Client: The target is an N-acetyltransferase domain-containing protein, with this sequence: MRAQRADDAEALHEAFGDEATMRWWSSAPHATLDETRTYLSTRTDQPGQRGWVMTVKGTDRAIGTVWAGERRAGVSEIGYMLVPGAARQGYAREGVSRLLDLLFSEEGHRRVFADTDPDNASSNALLTRLGFTLEGRLRAEWETHIGVRDTLLWGLLAEEWTSR

The starting minibinder is: RSPALARIIEAARVNRSGDSTIEELAAAYRRATEAERRAIRDGFRTGDFSPAGPPPRSMKEFHQILTLLARLLLAVGEVD

Consultant: The complexes are modeled, so every structure and binding outcome here is a prediction, not a measurement.

Client: Binder F44, in helix 3, packs against target T38 and hydrogen-bonds through its backbone to target T42. Is F44T an upgrade over the starting parent?

Consultant: No, it's a predicted sideways move, so the parent stays. Threonine loses the packing but keeps the backbone bond, and binder G47 adds another to T42, which may compensate.

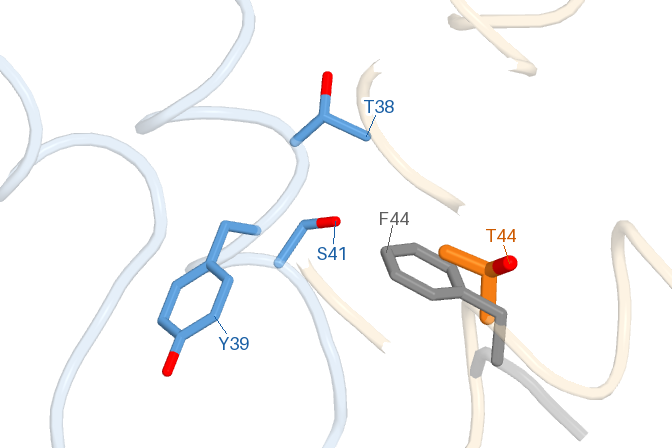
F44T near target T38, Y39 and S41, with the old side chain gray, the new one orange and target residues blue. Only one of the repeated predictions is pictured each time, with dashes for its possible hydrogen bonds; the text counts only contacts that most of the models share.

Client: Binder E34, also in helix 3, has no stable target contact. Is my colleague right that E34P binds more poorly?

Consultant: No, predicted binding is comparable, and the parent stands. Proline makes no contact either, though binder T46 loses its backbone bond to target Q46.

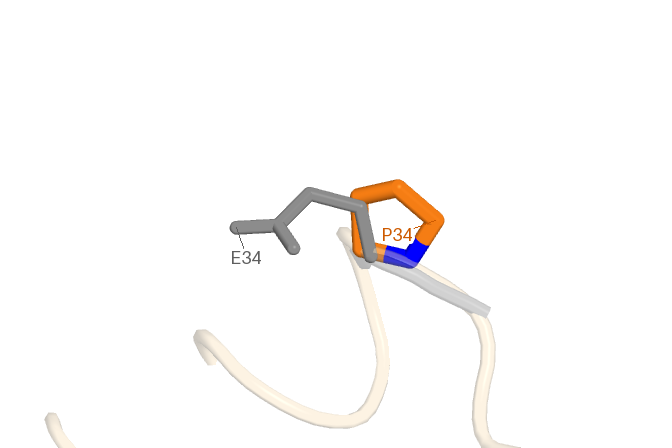
E34P, with no target residue close enough to draw.

Client: Consider I9V+Q64R. Binder I9, in helix 1, is off the interface. Q64, in helix 4, rests on target S26 and bonds to the backbones of S26 and E143. Does the pair raise, lower or preserve binding?

Consultant: It raises predicted binding and becomes the parent. V9 makes no contact, while R64 keeps those bonds and also reaches target W142. Arginine suits an aromatic neighbor, but other contacts shift too, and neither swap is isolated.

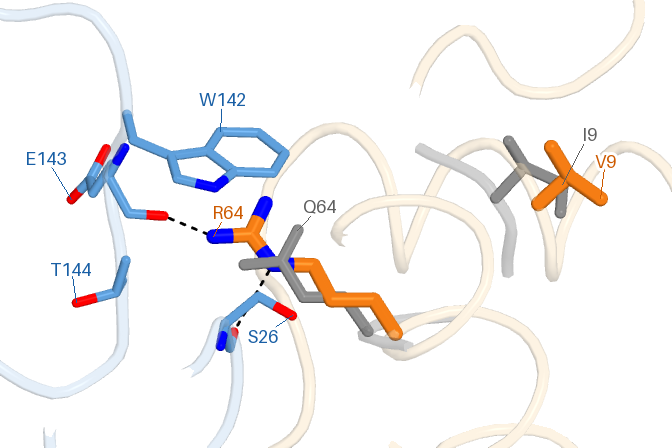
Q64R and I9V, with target S26, W142, E143 and T144.

Client: On this parent, binder E34 still touches nothing on the target. Does E34P weaken or strengthen binding?

Consultant: Neither; the prediction is steady, so we keep the parent. Proline again stays clear of the target, and probably fits because it sits at the helix's start.

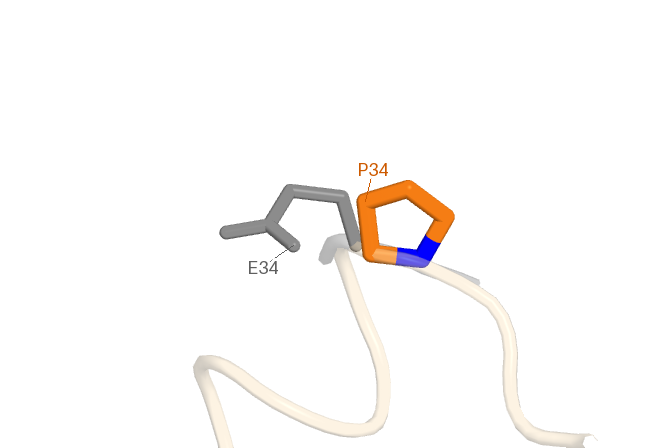
E34P, with no target residue within drawing range.

Client: Binder F44 now packs against target T38 and T42, F62 against G48 and Q49, and L74 against D34, E35 and T38. Is F44L+F62H+L74A an upgrade?

Consultant: No, it's a predicted downgrade, and we drop it. L44 loses the T42 packing, H62 loses G48, and A74 loses steady contact altogether. Reduced nonpolar coverage is the likely cost, though I can't apportion it.

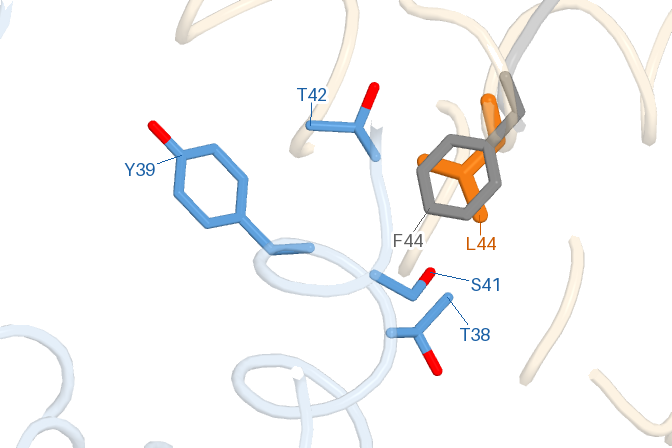
F44L with target T38, Y39, S41 and T42.

Client: Binder R64 contacts target S26, W142 and E143, and binder R71, in helix 4, forms a salt bridge with target E35. My colleague thinks R64K+R71M binds more poorly. Your opinion?

Consultant: The predictions side with your colleague, by a large margin, so the parent stays. K64 loses W142 and the S26 backbone bond, and uncharged M71 only grazes E35. Either loss could matter.

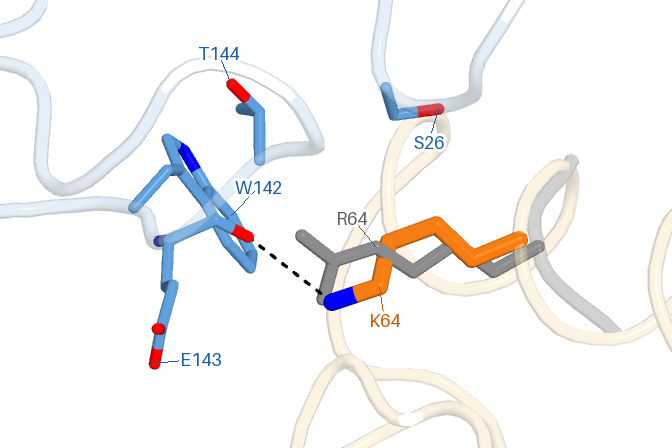
R64K with target S26, W142, E143 and T144.

Client: Consider M59Q. Binder M59, in helix 4, lies against target strand residues W67, A68, E77 and I78, with a backbone bond to E77. What happens to binding?

Consultant: It's preserved in the model, and the round leaves the parent unchanged. Glutamine keeps the W67 packing and the backbone bond, so methionine's other contacts seem dispensable.

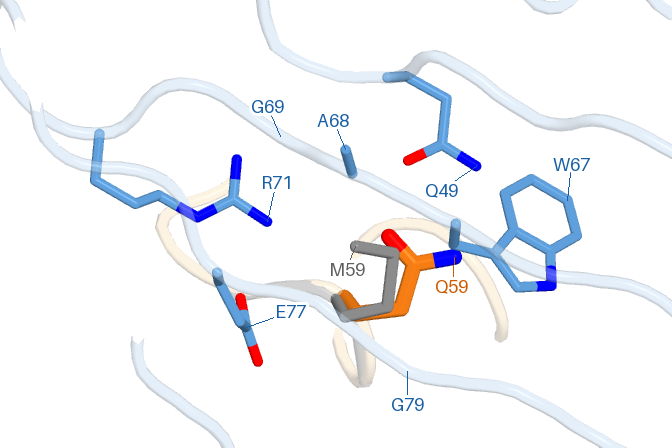
M59Q with target residues including Q49, W67, A68 and E77.

Client: Binder loop residues S17 and T33 have no stable contacts, and M59 sits on those strands. Does S17I+T33S+M59F weaken or strengthen binding?

Consultant: It strengthens predicted binding, and all three carry forward. I17 reaches target S27, S33 stays off the interface, and F59 packs against target Q49, W67 and E77. Binder T67 gains a bond to target H30, while R64 loses its bond to S26. An aromatic ring beside tryptophan and the added loop packing could both help.

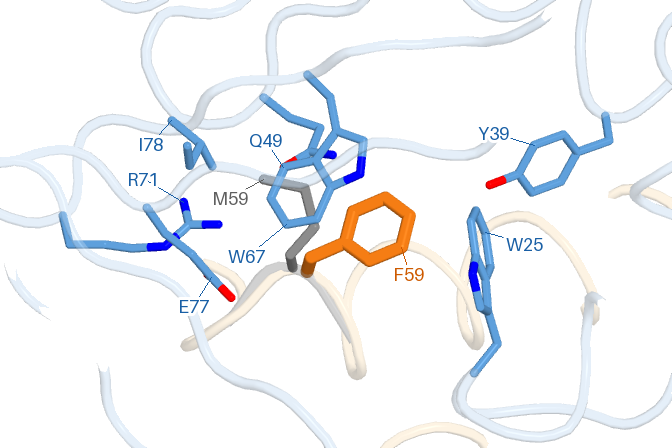
M59F with target residues including Q49, W67 and E77.

Client: Binder V79, in the terminal loop, touches target T38. Is V79A an upgrade?

Consultant: Yes, it's a predicted upgrade and the new parent. Alanine still touches T38, so the contacts don't explain the gain. Perhaps a smaller side chain fits more easily.

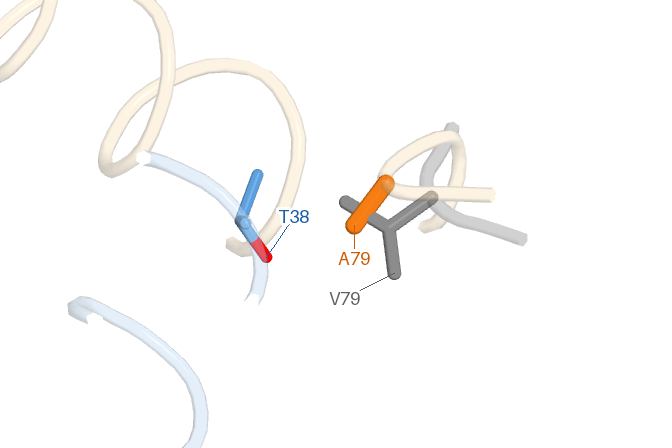
V79A beside target T38.

Client: Binder H63, in helix 4, nestles among target F16, W25, S26 and Y39, hydrogen-bonding to S27 and Y39. Does H63R bind more poorly, as my colleague thinks?

Consultant: Yes, far more poorly in the model, so H63 stays. Arginine keeps the Y39 bond but trades histidine's other contacts for target W67. This aromatic pocket probably suits a compact polar ring better than a long, charged chain.

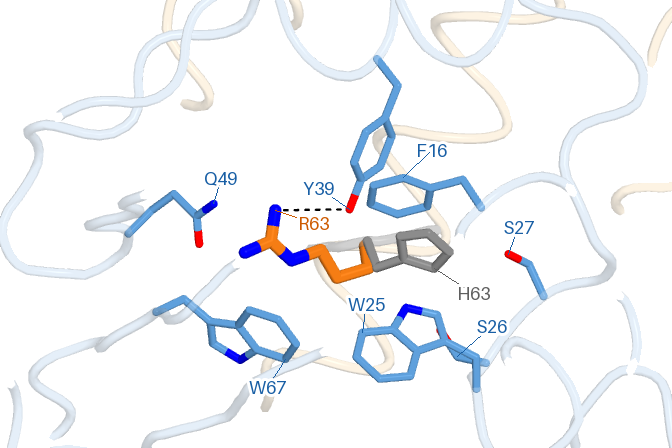
H63R with target residues including F16, W25, S27, Y39 and W67.

Client: Consider F44V+R57K. Binder F44 packs against target T38 and T42, and binder loop residue R57 grazes target R71. Which way does binding go?

Consultant: The prediction is lower, and we keep the parent. V44 retains only its backbone bond, K57 gains a backbone bond to target R71, and binder I17, S58 and A70 lose packing. Threonine was tolerated at 44 earlier, so losing the ring may not be the whole explanation.

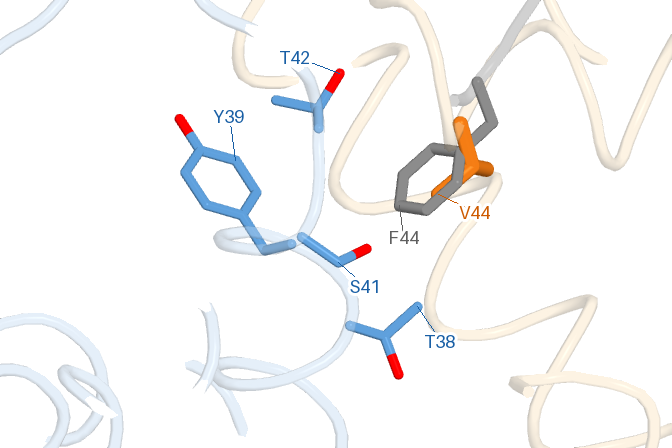
F44V with target T38, Y39, S41 and T42.

Client: Binder F59 meets target W67 and E77. K60 contacts S26 and W142 and forms a salt bridge with D115, while R64 contacts S26 and E143. Does F59M+K60R+R64Q weaken or strengthen binding?

Consultant: It weakens predicted binding greatly and isn't kept. R60 retains lysine's contacts, M59 and Q64 recover contacts they had originally, and binder I17 loses target S27. That explains little, though two of these swaps undo parts of earlier gains.

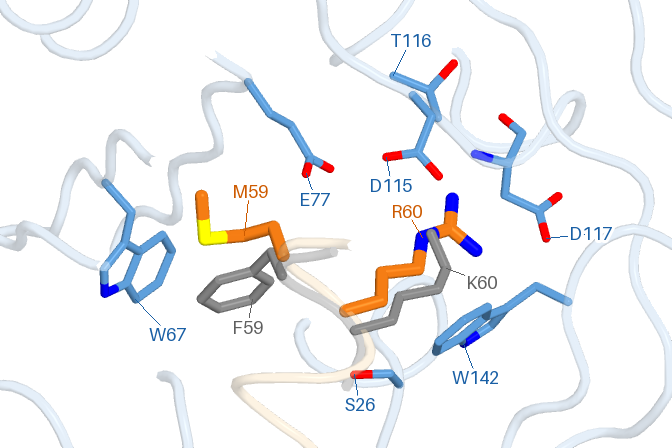
F59M and K60R with target residues including S26, W67, E77, D115 and W142.

Client: Binder F59 sits on target W67, H63 in the aromatic pocket, and R64 by target S26 and E143. Is F59A+H63T+R64S an upgrade?

Consultant: No, it's a large predicted downgrade, so the parent stays. The model finds no reliable placement for this binder, so I can't describe new contacts. Shrinking all three probably removes too much of helix 4's binding surface.

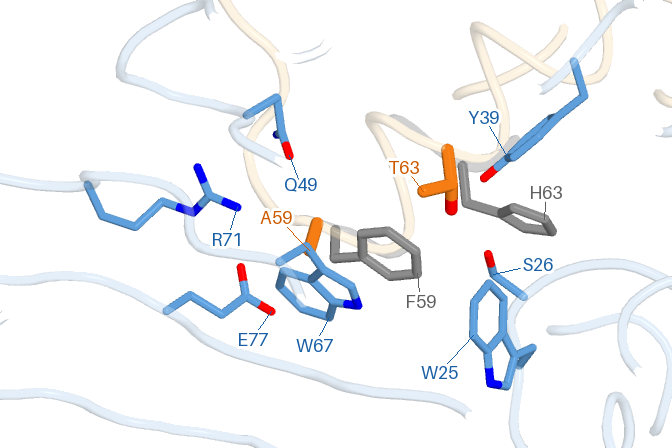
H63T and F59A laid onto the parent's pose, with target residues including W25, Y39, W67 and E77.

Client: Binder loop residue S58 touches target W142, and K60 contacts S26, W142 and D115. My colleague expects S58Y+K60H to bind more poorly. Do you agree?

Consultant: Yes, predicted binding is far poorer, and we discard it. Y58 still touches W142. H60 keeps S26 and picks up target W25, but loses W142 and the D115 salt bridge. A shorter, mostly neutral side chain likely serves aspartate poorly, though tyrosine's bulk may contribute.

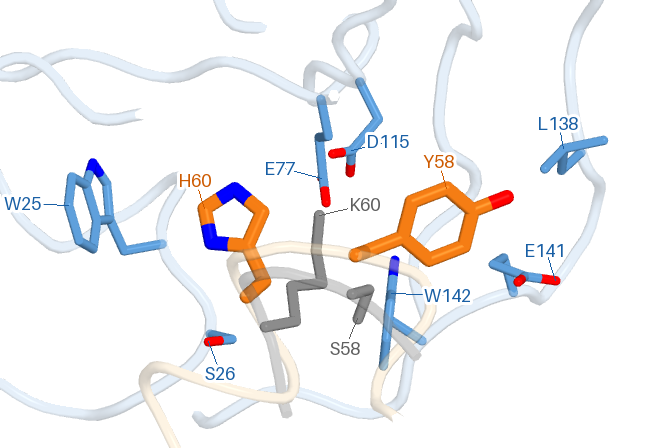
K60H and S58Y with target residues including W25, S26, D115 and W142.

Client: Consider I17S+A79V. Binder I17 touches target S27, and A79 touches target T38. Is binding raised, lowered or preserved?

Consultant: Sharply lowered in the model, so the parent stands. S17 loses its contact, while V79 keeps T38. Valine was already the less favored choice at 79, but the size of this drop suggests isoleucine's packing matters too.

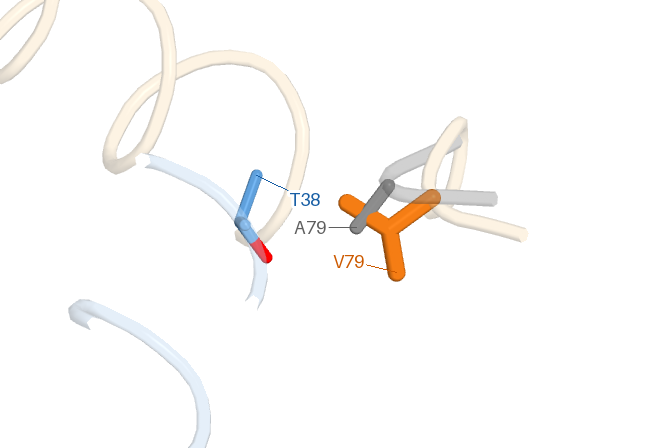
A79V beside target T38.

Client: Binder S58, just before helix 4, rests against target W142. Does S58G weaken or strengthen binding?

Consultant: It weakens predicted binding, so serine stays. Glycine loses W142 and only brushes target R71 and E77. The lost packing and a looser loop are both plausible causes.

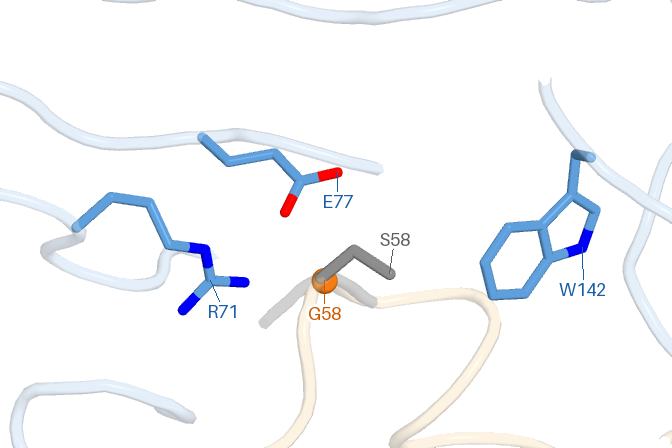
S58G with target R71, E77 and W142.

Client: Binder E61, in helix 4, touches target W142, R64 contacts S26 and E143, and binder R71 pairs with target E35. Is E61D+R64K+R71K an upgrade?

Consultant: No, it's a large predicted downgrade and isn't kept. All three retain their charges and contacts, but binder I17 loses target S27 and binder T67 loses target H30. Shorter side chains may shift the fit, though no single swap can be blamed.

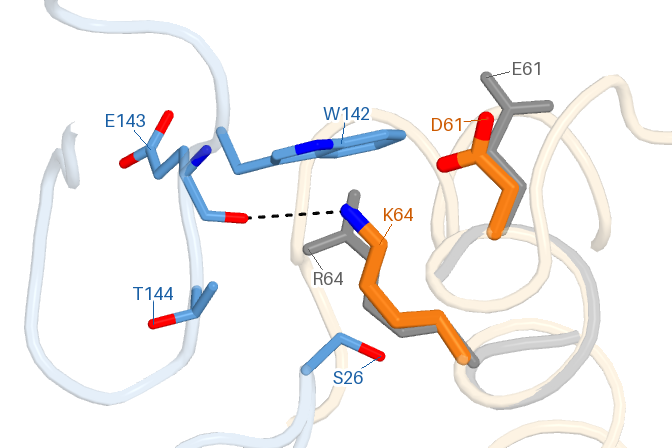
R64K and E61D with target S26, W142, E143 and T144.

Client: Which design comes out best overall?

Consultant: The one carrying I9V+S17I+T33S+M59F+Q64R+V79A. It is predicted to bind far better than the start, with a confidently modeled interface: RSPALARIVEAARVNRIGDSTIEELAAAYRRASEAERRAIRDGFRTGDFSPAGPPPRSFKEFHRILTLLARLLLAVGEAD

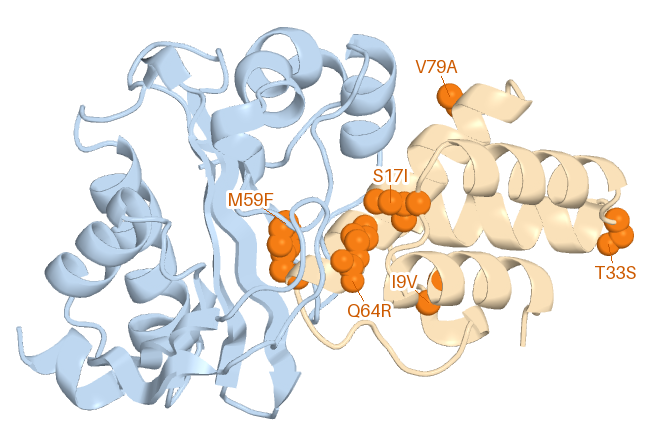
The final complex, with the target pale blue, the binder pale orange and side chains that differ from the start as orange spheres.

Client: What does this target want from a binder?

Consultant: The predictions favor an interface carried by helix 4. They want histidine at binder position 63, in the pocket of target F16, W25 and Y39, and a small side chain at 58 against target W142. At binder 79, alanine beats valine beside target T38.

Evidence from combined swaps is less certain. It favors binder F59 against target W67, a long positive side chain at 60 for target D115, and binder R64 beside target S26 and E143. It also supports binder R71 opposite target E35, with nonpolar packing from L74 on that target helix and from I17 on target S27. Binder 34 tolerates proline, and 44 tolerates threonine.

The predictions argue against arginine at 63, glycine at 58, and shrinking several contacting side chains together. Nor is preserving charge enough: both variants with lysine at 64 are modeled as far weaker, although each carries other swaps.